Reshaping a minibinder for a RadC-like JAB domain

Our target is a RadC-like JAB domain-containing protein from an unclassified Marinobacterium.

Target sequence: MSKFTNQEQQVINAALSVIQNKLSQKNGLALPIEMQNYLRIRLACDKDEWLCAMFMNNQYRMISFQRLFRGPVSVSSFMLRVIARKALELNAAAVVLCQNHIEGDVVPRDEERELAGKVRDALALFSIRLLDHIFVSKKDSYSLAEYELLHLGR

Starting binder, our first lead: SVSFVPEPLKESLRRHAGILEDFYAEFARRSGLSPEEVRRYFASMLLTFVLVNFIPRDRGEYDDSDAAFRATFRPTAERYLAAVEAAR

Co-folded model of the target and the binder:
């Protein structure tokens, strides 16, 4: 299905608004599983692969979600500069990177893993924490931070 | 290979692996979820624990005793049991 009807799009937008409000609520930290579900739903209608960022305040509540770069990831100083500039403009304390995979599984590609490390290092210069890098498809999600925690003995 | 988790917290998680196994078993029993679902929820639970312990803490005041670790982890475990109940 390449296009939703106006009614279907309105239902999707209402669901996204409800979930976004929960992610932005003043009380409590959003659970990582809830964040992953939001990202799957938000990106389900996209026809392109995107590198996105969720920008968060010092209580780890979402202040903005942005699609930053379309297509395959290629780590560059320009990409790092844009991510850092957006984080500073929004007064973000933390960032979660997210990418959707249109075809195939949610397993990170090598370039995507390299990006996470470079973004973390660049943001750290400004005391901004990279909390996670999440990969989503319509049916599944993969969190690099959760993977690390599941493999602590390695 | 990127790391998202500060090394002192990783060391604490490794030291308390037995306590984490107890919480895993308790979550599996109380949630009634399939083994695959239990693993997914517990991974999310671990990450929540990491985030909660680094947002409000003075890093110099971390008490890593068994009793303190259990007390600190318990609220996160209960939050996840509640989340499973709400998803039904």
């Amino acid at each position: 299905m390449s296009k939703f009807t106006n009614q279907e799009q309105q239902v999707i937008n209402a669901a996204l608004s409800v979930i976004q409000n929960k992610l932005s609520q003043k009380n409590g930290l959003a659970l990582p599983i809830e964040m992953q579900n939001y990202l799957r739903i938000r990106l389900a209608c996209d026809k392109d692969e995107w590198l996105c960022a969720m920008f968060m305040n010092n209580q780890y509540r979402m202040i903005s979600f942005q699609r930053l770069f379309r297509g395959p990831v290629s780590v560059s100083s320009f990409m790092l500069r844009v991510i850092a500039r957006k984080a500073l403009e929004l007064n973000a304390a933390a960032v979660v990177l997210c990418q959707n995979h249109i075809e195939g599984d949610v397993v990170p590609r090598d370039e995507e893993r390299e990006l996470a490390g470079k973004v973390r290092d660049a943001l750290a210069l400004f005391s901004i924490r990279l909390l996670d890098h999440i990969f989503v498809s319509k049916k599944d999600s993969y969190s690099l931070a959760e993977y690390e925690l599941l493999h602590l003995g390695r | 290979s990127v790391s998202f988790v500060p090394e002192p917290l990783k060391e604490s998680l490794r030291r308390h692996a037995g306590i984490l196994e107890d919480f895993y078993a308790e979550f599996a029993r109380r949630s009634g979820l399939s083994p695959e679902e239990v693993r997914r929820y517990f991974a999310s639970m671990l990450l929540t624990f990491v985030l909660v312990n680094f947002i409000p803490r003075d890093r110099g005041e971390y008490d890593d005793s068994d009793a303190a670790f259990r007390a600190t982890f318990r609220p996160t475990a209960e939050r996840y049991l509640a989340a499973v109940e709400a998803a039904r």

Every structure here is computed, and every verdict on binding comes from a prediction of the interface, with nothing measured.

We begin with L13H+R79A. The binder's Leu13, in helix 1, rests on target Leu152, while Arg79, in helix 3, touches target Leu31 and hydrogen-bonds to the Leu29 backbone. For this variant, we'd expect weaker binding than the current lead's. His13 reaches target Leu149 as well as Leu152, but Ala79 makes no lasting contact. The lost arginine or a polar ring among leucines could be responsible.

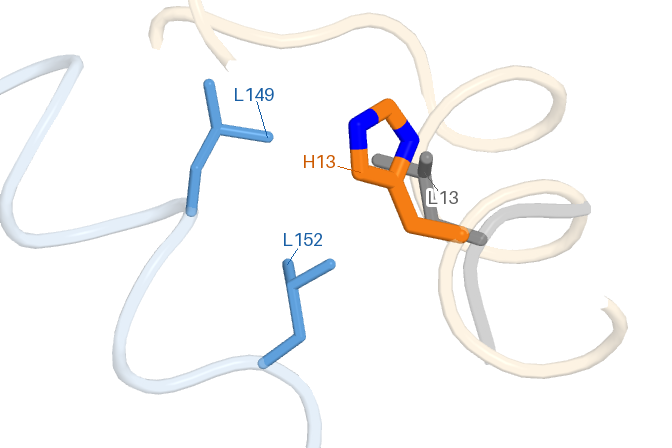
L13H beside target Leu149 and Leu152, with the old side chain gray, the new one orange and target residues blue. Each close-up shows one of several predicted models, with close polar atoms joined by dashes; only those that persist from model to model count as bonds in the text.

Next is V2N+L47V. Val2, in the binder's opening loop, lies against target Ala116, Gly117 and Arg120; Leu47, in helix 2, against target Pro32, Ala145, Glu146 and Leu149. The predicted association deteriorates sharply. Asn2 trades its packing for a hydrogen bond to the target's Arg113 backbone. Val47 keeps its neighbors but, being shorter, probably fills the space less well.

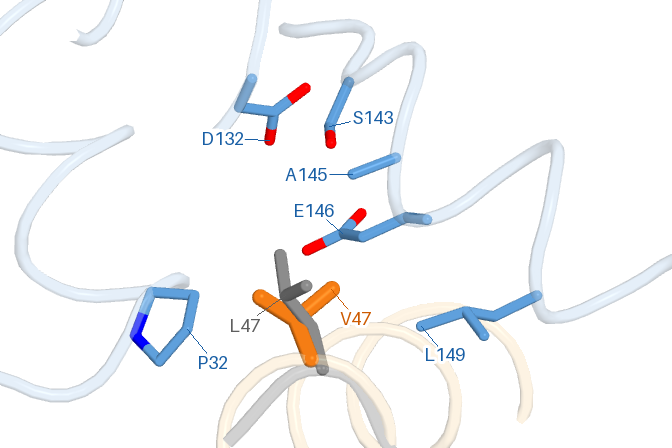
L47V among target Pro32, Ala145, Glu146 and Leu149.

Now take V2T+V52L+R59E. Besides Val2, this changes the binder's Val52, which grazes target Leu29, and Arg59, which has no steady partner. The modelled complex appears far less stable than the current lead. Thr2 keeps valine's contacts and hydrogen-bonds to the target's Gly117 backbone, Leu52 settles against Leu29, and Glu59 stays unengaged. The binder shifts, though, so the added contacts may come at the expense of overall fit.

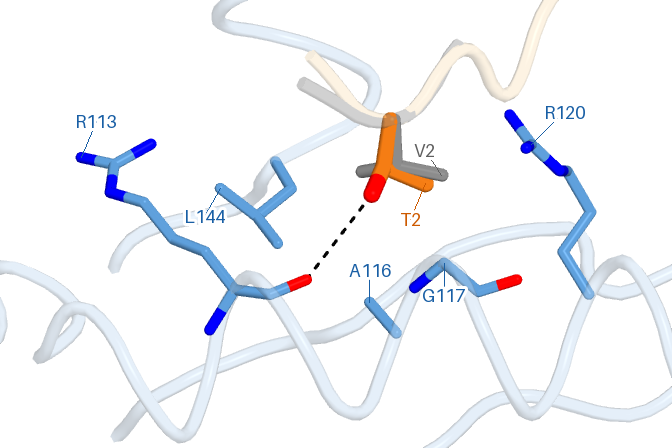
V2T near target Ala116, Gly117 and Arg120.

K10H+L47I changes Leu47 again, along with binder Lys10, which forms a salt bridge with target Glu148 and touches Leu152. We'd expect much weaker binding. No reliable pose emerges. Histidine is shorter than lysine and mostly uncharged, and isoleucine branches closer to the backbone than leucine, so either could spoil the fit.

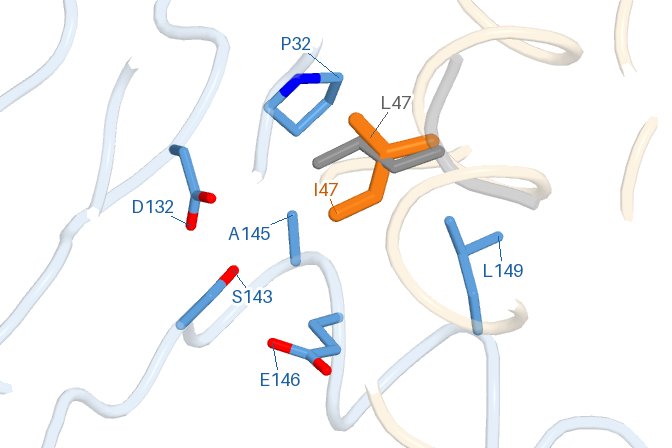
L47I among target Pro32, Ala145, Glu146 and Leu149.

In R14L+A43K+L47V, Leu47 is joined by binder Arg14, which hydrogen-bonds to the target's Leu152 backbone, and Ala43, which sits against target Glu146 and Leu150. Association seems to deteriorate badly in the prediction. Leu14 offers only packing, Lys43 and Val47 keep the old neighbors, and binder Phe4 and Leu46 lose touch with target His133 and Leu149, respectively. The recurring Leu47 substitution is a suspect, though it never comes alone.

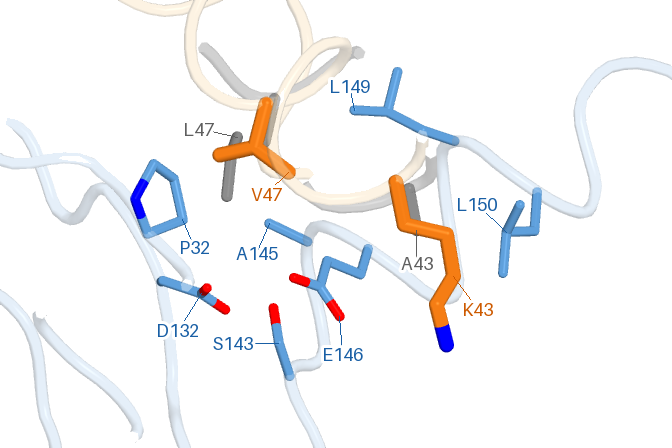
L47V and A43K near target Pro32, Ala145, Glu146, Leu149 and Leu150.

Consider F49W+Y80H. The binder's Phe49 has no steady target contact, and Tyr80 leans on target Leu31. Carrying these, the predicted complex appears more stable, and this becomes the current lead. His80 stays on Leu31 and Trp49 still has no partner, while binder Lys10 and Ser44 gain packing against target Glu148 and Pro32, respectively. The helices may seat better, but the contacts don't say which substitution helps.

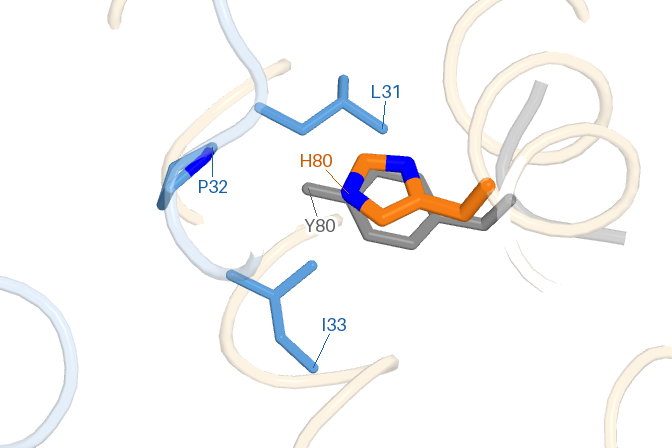
Y80H beside target Leu31, Pro32 and Ile33.

On that background comes E36R+A43G+D66E. Of these binder residues, only Ala43 steadily touches the target, at Glu146 and Leu150. We'd expect binding on par with the current lead's, which we keep. Arg36 gains a salt bridge to target Asp140, Gly43 scarcely reaches its neighbors, and Glu66 makes no contact. Gains and losses may cancel.

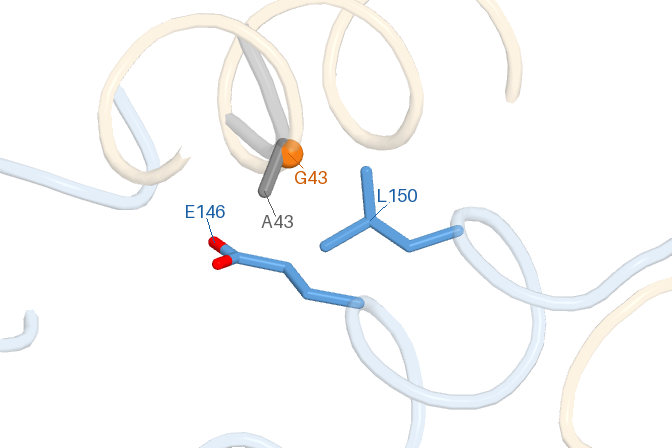
A43G beside target Glu146 and Leu150.

R39F+R40H+Y41K alters a stretch of binder helix 2. Arg39 has no steady partner, Arg40 pairs with target Asp140, and Tyr41 rests on target Ile33. The predicted association deteriorates greatly. The binder has no convincing placement, perhaps because a charge pair and an aromatic contact are disturbed together.

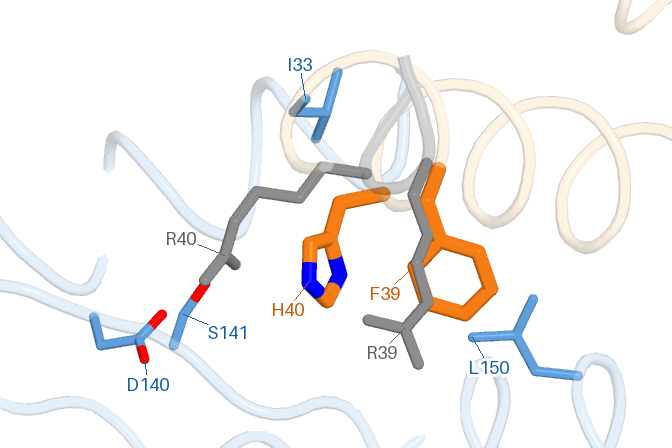
R40H and R39F, laid onto the lead's pose, near target Ile33, Asp140, Ser141 and Leu150.

With R39L+I55L, we change the binder's unengaged Arg39 and its Ile55, which brushes target Asn58. The modelled complex appears much less stable. Leu39 only skims target Leu150, and Leu55 skims Tyr60, Arg129 and Leu131. Binder Phe4 loses target His133, and Arg14 loses its backbone hydrogen bond. These modest changes don't readily explain so large a drop.

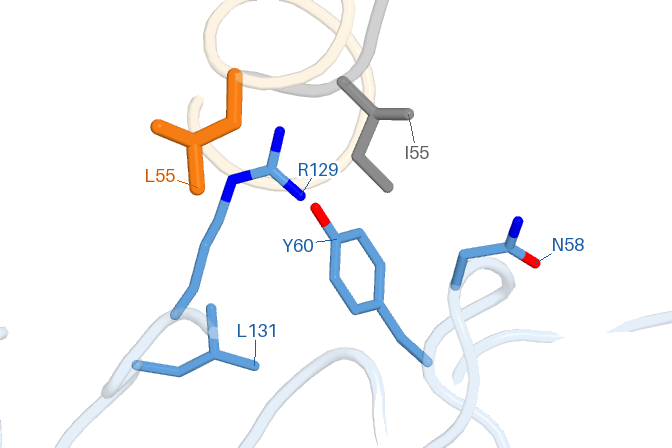
I55L near target Asn58, Tyr60, Arg129 and Leu131.

We turn to A17K+S44L+L46I. Binder Ala17 makes no steady contact, Ser44 nestles against target Pro32 and Ile33 and hydrogen-bonds to the latter's backbone, and Leu46 touches target Leu149. We'd expect far weaker binding. The pose is too uncertain to read, but leucine cannot make serine's hydrogen bond and may be too bulky there.

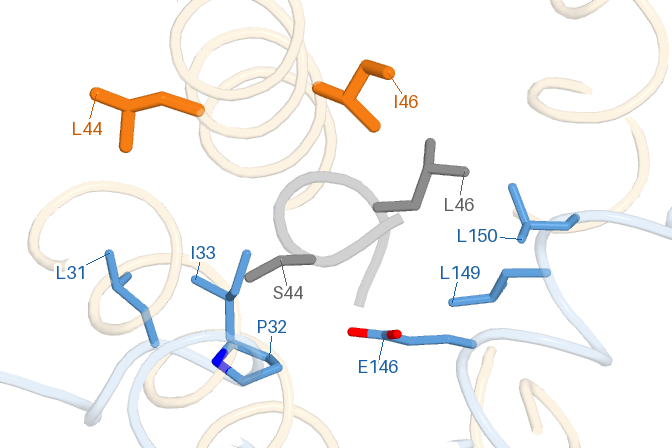
S44L and L46I, laid onto the lead's pose, near target Pro32, Ile33 and Leu149.

Next comes F54Q+P56K+A83L. The binder's Phe54 lies against target Arg129, Pro56 has no steady partner, and Ala83 just grazes target Leu31 and Glu34. The predicted association improves, making this the current lead. Gln54 touches both Tyr60 and Arg129, Leu83 reaches Glu34, and binder Ile55 now meets target Gln59. Lys56 contacts nothing steadily, though removing a proline may relax helix 2. Any of the three could contribute.

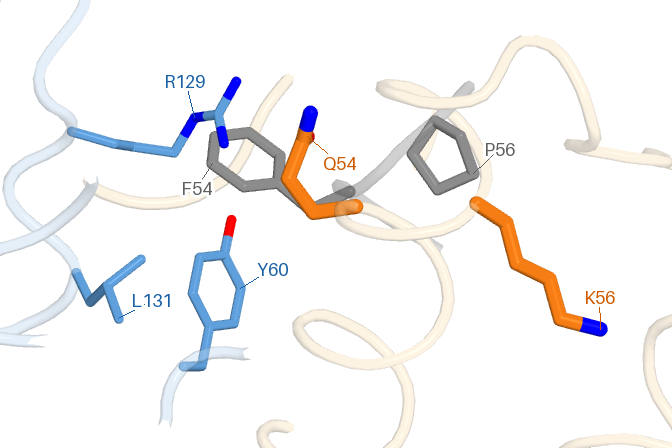
F54Q and P56K near target Tyr60, Arg129 and Leu131.

From there we try V2P+R40W+S44L. Binder Val2 lies on the target helix around Gly117, Arg40 bonds to target Asp140 and Ser141, and Ser44 to the Ile33 backbone. The computed complex appears far less stable. No trustworthy pose is found. Proline constrains the loop, and two polar contacts give way to bulky hydrophobic groups, all plausible causes.

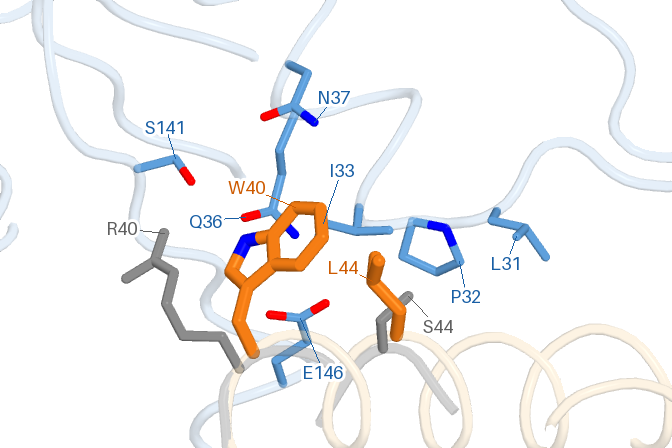
R40W and S44L, laid onto the lead's pose, near target Pro32, Ile33 and Ser141.

A43I+L83P replaces binder Ala43, against target Glu146 and Leu150, and Leu83, against target Glu34. We'd expect weaker binding than the current lead's. Ile43 keeps both neighbors, but Pro83 loses contact and probably distorts helix 3. Binder Arg40 also lets go of target Asp140, and Leu46 of Leu149.

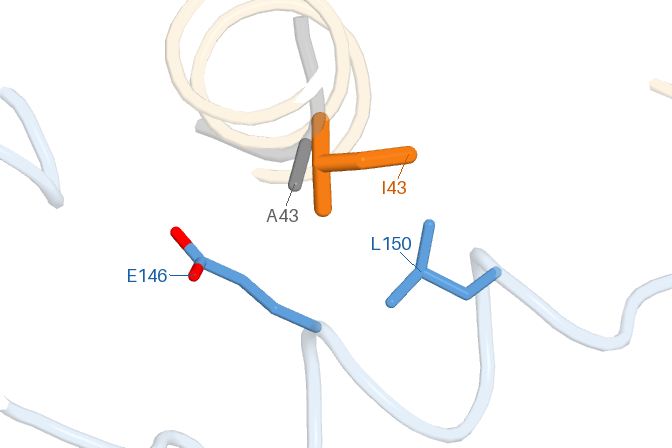
A43I beside target Glu146 and Leu150.

In R14N+R39E, we replace binder Arg14, which touches and hydrogen-bonds to target Leu152, and Arg39, which skims target Leu150 and His151. The predicted association seems to hold, and the lead is unchanged. Asn14 hardly reaches Leu152, while Glu39 rests on Leu150. Arg14's hydrogen bond looks dispensable, at least in this pairing.

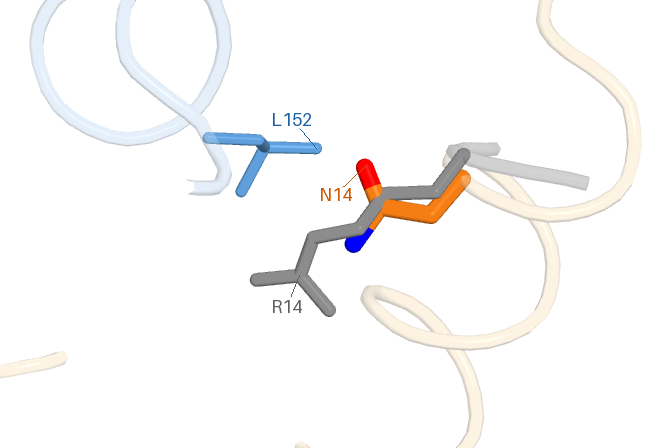
R14N beside target Leu152.

Now A43E+H80A+L83A. Binder Ala43 faces target Glu146 and Leu150, while His80 and Leu83 touch target Leu31 and Glu34, respectively. The modelled complex appears much less stable. It has no dependable pose. Glu43 would probably repel Glu146, and the alanines would strip packing from helix 3.

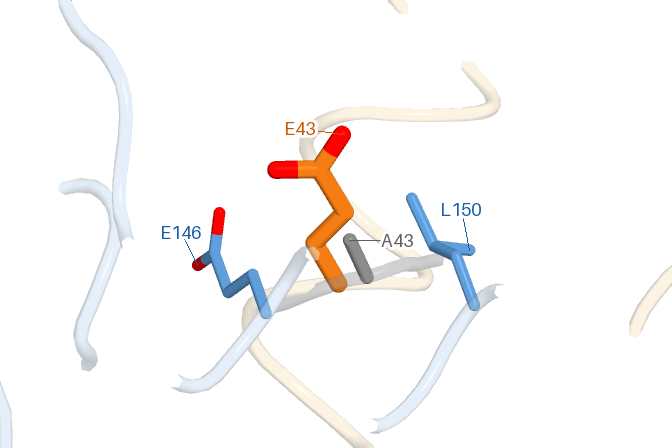
A43E, laid onto the lead's pose, beside target Glu146 and Leu150.

V5E+A43M changes Ala43 and the binder's Val5, which lies against target Glu148 and Leu149 and hydrogen-bonds to Glu148 through its backbone. We'd expect weaker binding. Met43 keeps alanine's contacts, but Glu5 brings a negative charge close to Glu148, and binder residues 3, 4 and 5 all lose their hydrogen bonds to it. Repulsion probably loosens the loop.

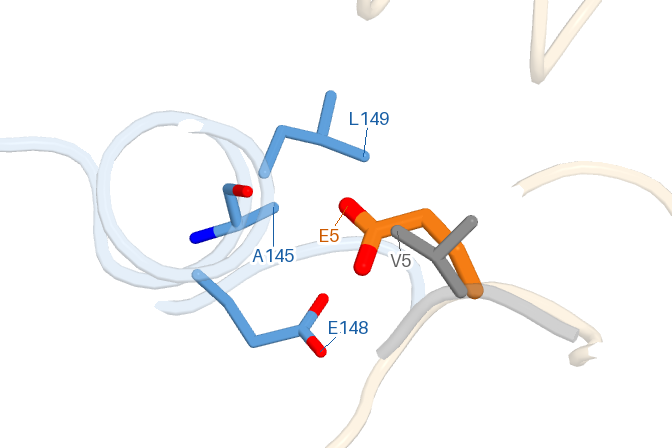
V5E near target Ala145, Glu148 and Leu149.

Then there is R39V+A43R, with binder Arg39 brushing target Leu150 and His151, and Ala43 against Glu146 and Leu150. In the prediction, association seems to hold, so the lead stays. Val39 loses contact, and Arg43 forms a salt bridge with Glu146, while binder Arg40 releases target Asp140 and Ser141. One charge pair may simply stand in for another.

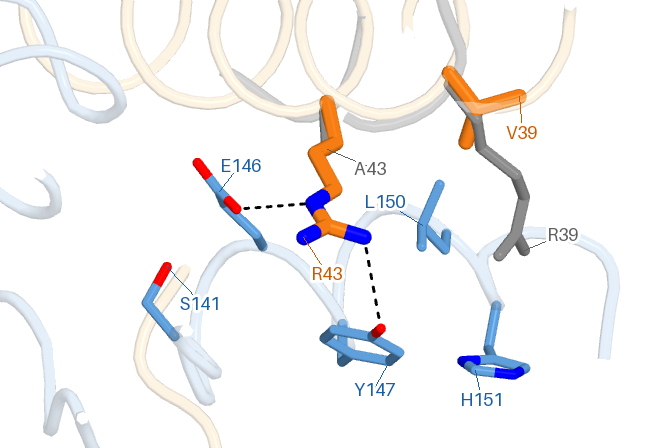
A43R and R39V near target Ser141, Glu146, Leu150 and His151.

L46Y+L83K replaces binder Leu46, on target Leu149, and Leu83, on target Glu34. The predicted complex appears less stable than the current lead. Tyr46 stays on Leu149. Lys83 touches Leu31 and pairs with Glu34, but also approaches the target's like-charged Lys22, and binder Tyr41 and Ser44 lose their packing on target Ile33. Repulsion or tyrosine's bulk may outweigh the new salt bridge.

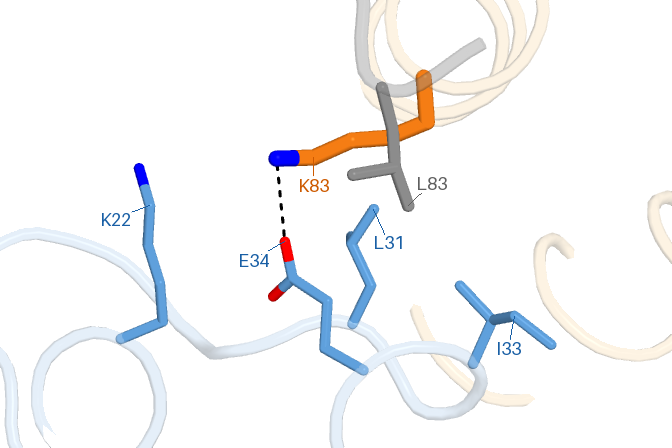
L83K near target Lys22, Leu31, Ile33 and Glu34.

The best design overall carries F49W+F54Q+P56K+Y80H+A83L, and it is predicted to bind far better than the start, with a confidently modelled interface.

Final sequence: SVSFVPEPLKESLRRHAGILEDFYAEFARRSGLSPEEVRRYFASMLLTWVLVNQIKRDRGEYDDSDAAFRATFRPTAERHLALVEAAR

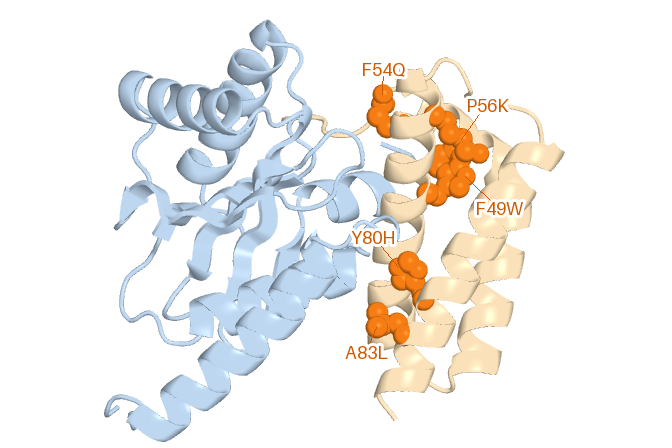
The final complex, with the target pale blue, the binder pale orange and the substituted side chains as orange spheres.

So what does this target want? Because substitutions came in groups, individual preferences are inferences. The predictions favor keeping the binder's opening loop: valine at 2, Phe4 against target residues 130 to 133, Leu144 and Ala145, and an uncharged Val5. That loop's hydrogen bonds and the positive Lys10 converge on target Glu148.

Along helix 2, they favor leucine at 47, a small hydrogen-bonding serine at 44, and hydrophobic side chains at 46, 50 and 51, facing target Leu149, Leu29, Tyr60 and Leu131. In the best design, Gln54 and Ile55 meet target Tyr60, binder Asp58 pairs with target Arg129, and Arg79, His80 and Leu83 cover target Leu31 and Glu34. Positions 14, 39 and 43 allow some variety.

The predictions argue against acidic side chains facing target Glu146 or Glu148, bulk at 44, valine or isoleucine at 47, and proline at 83. An extra salt bridge or hydrogen bond is no guarantee of better predicted binding when existing contacts slip away.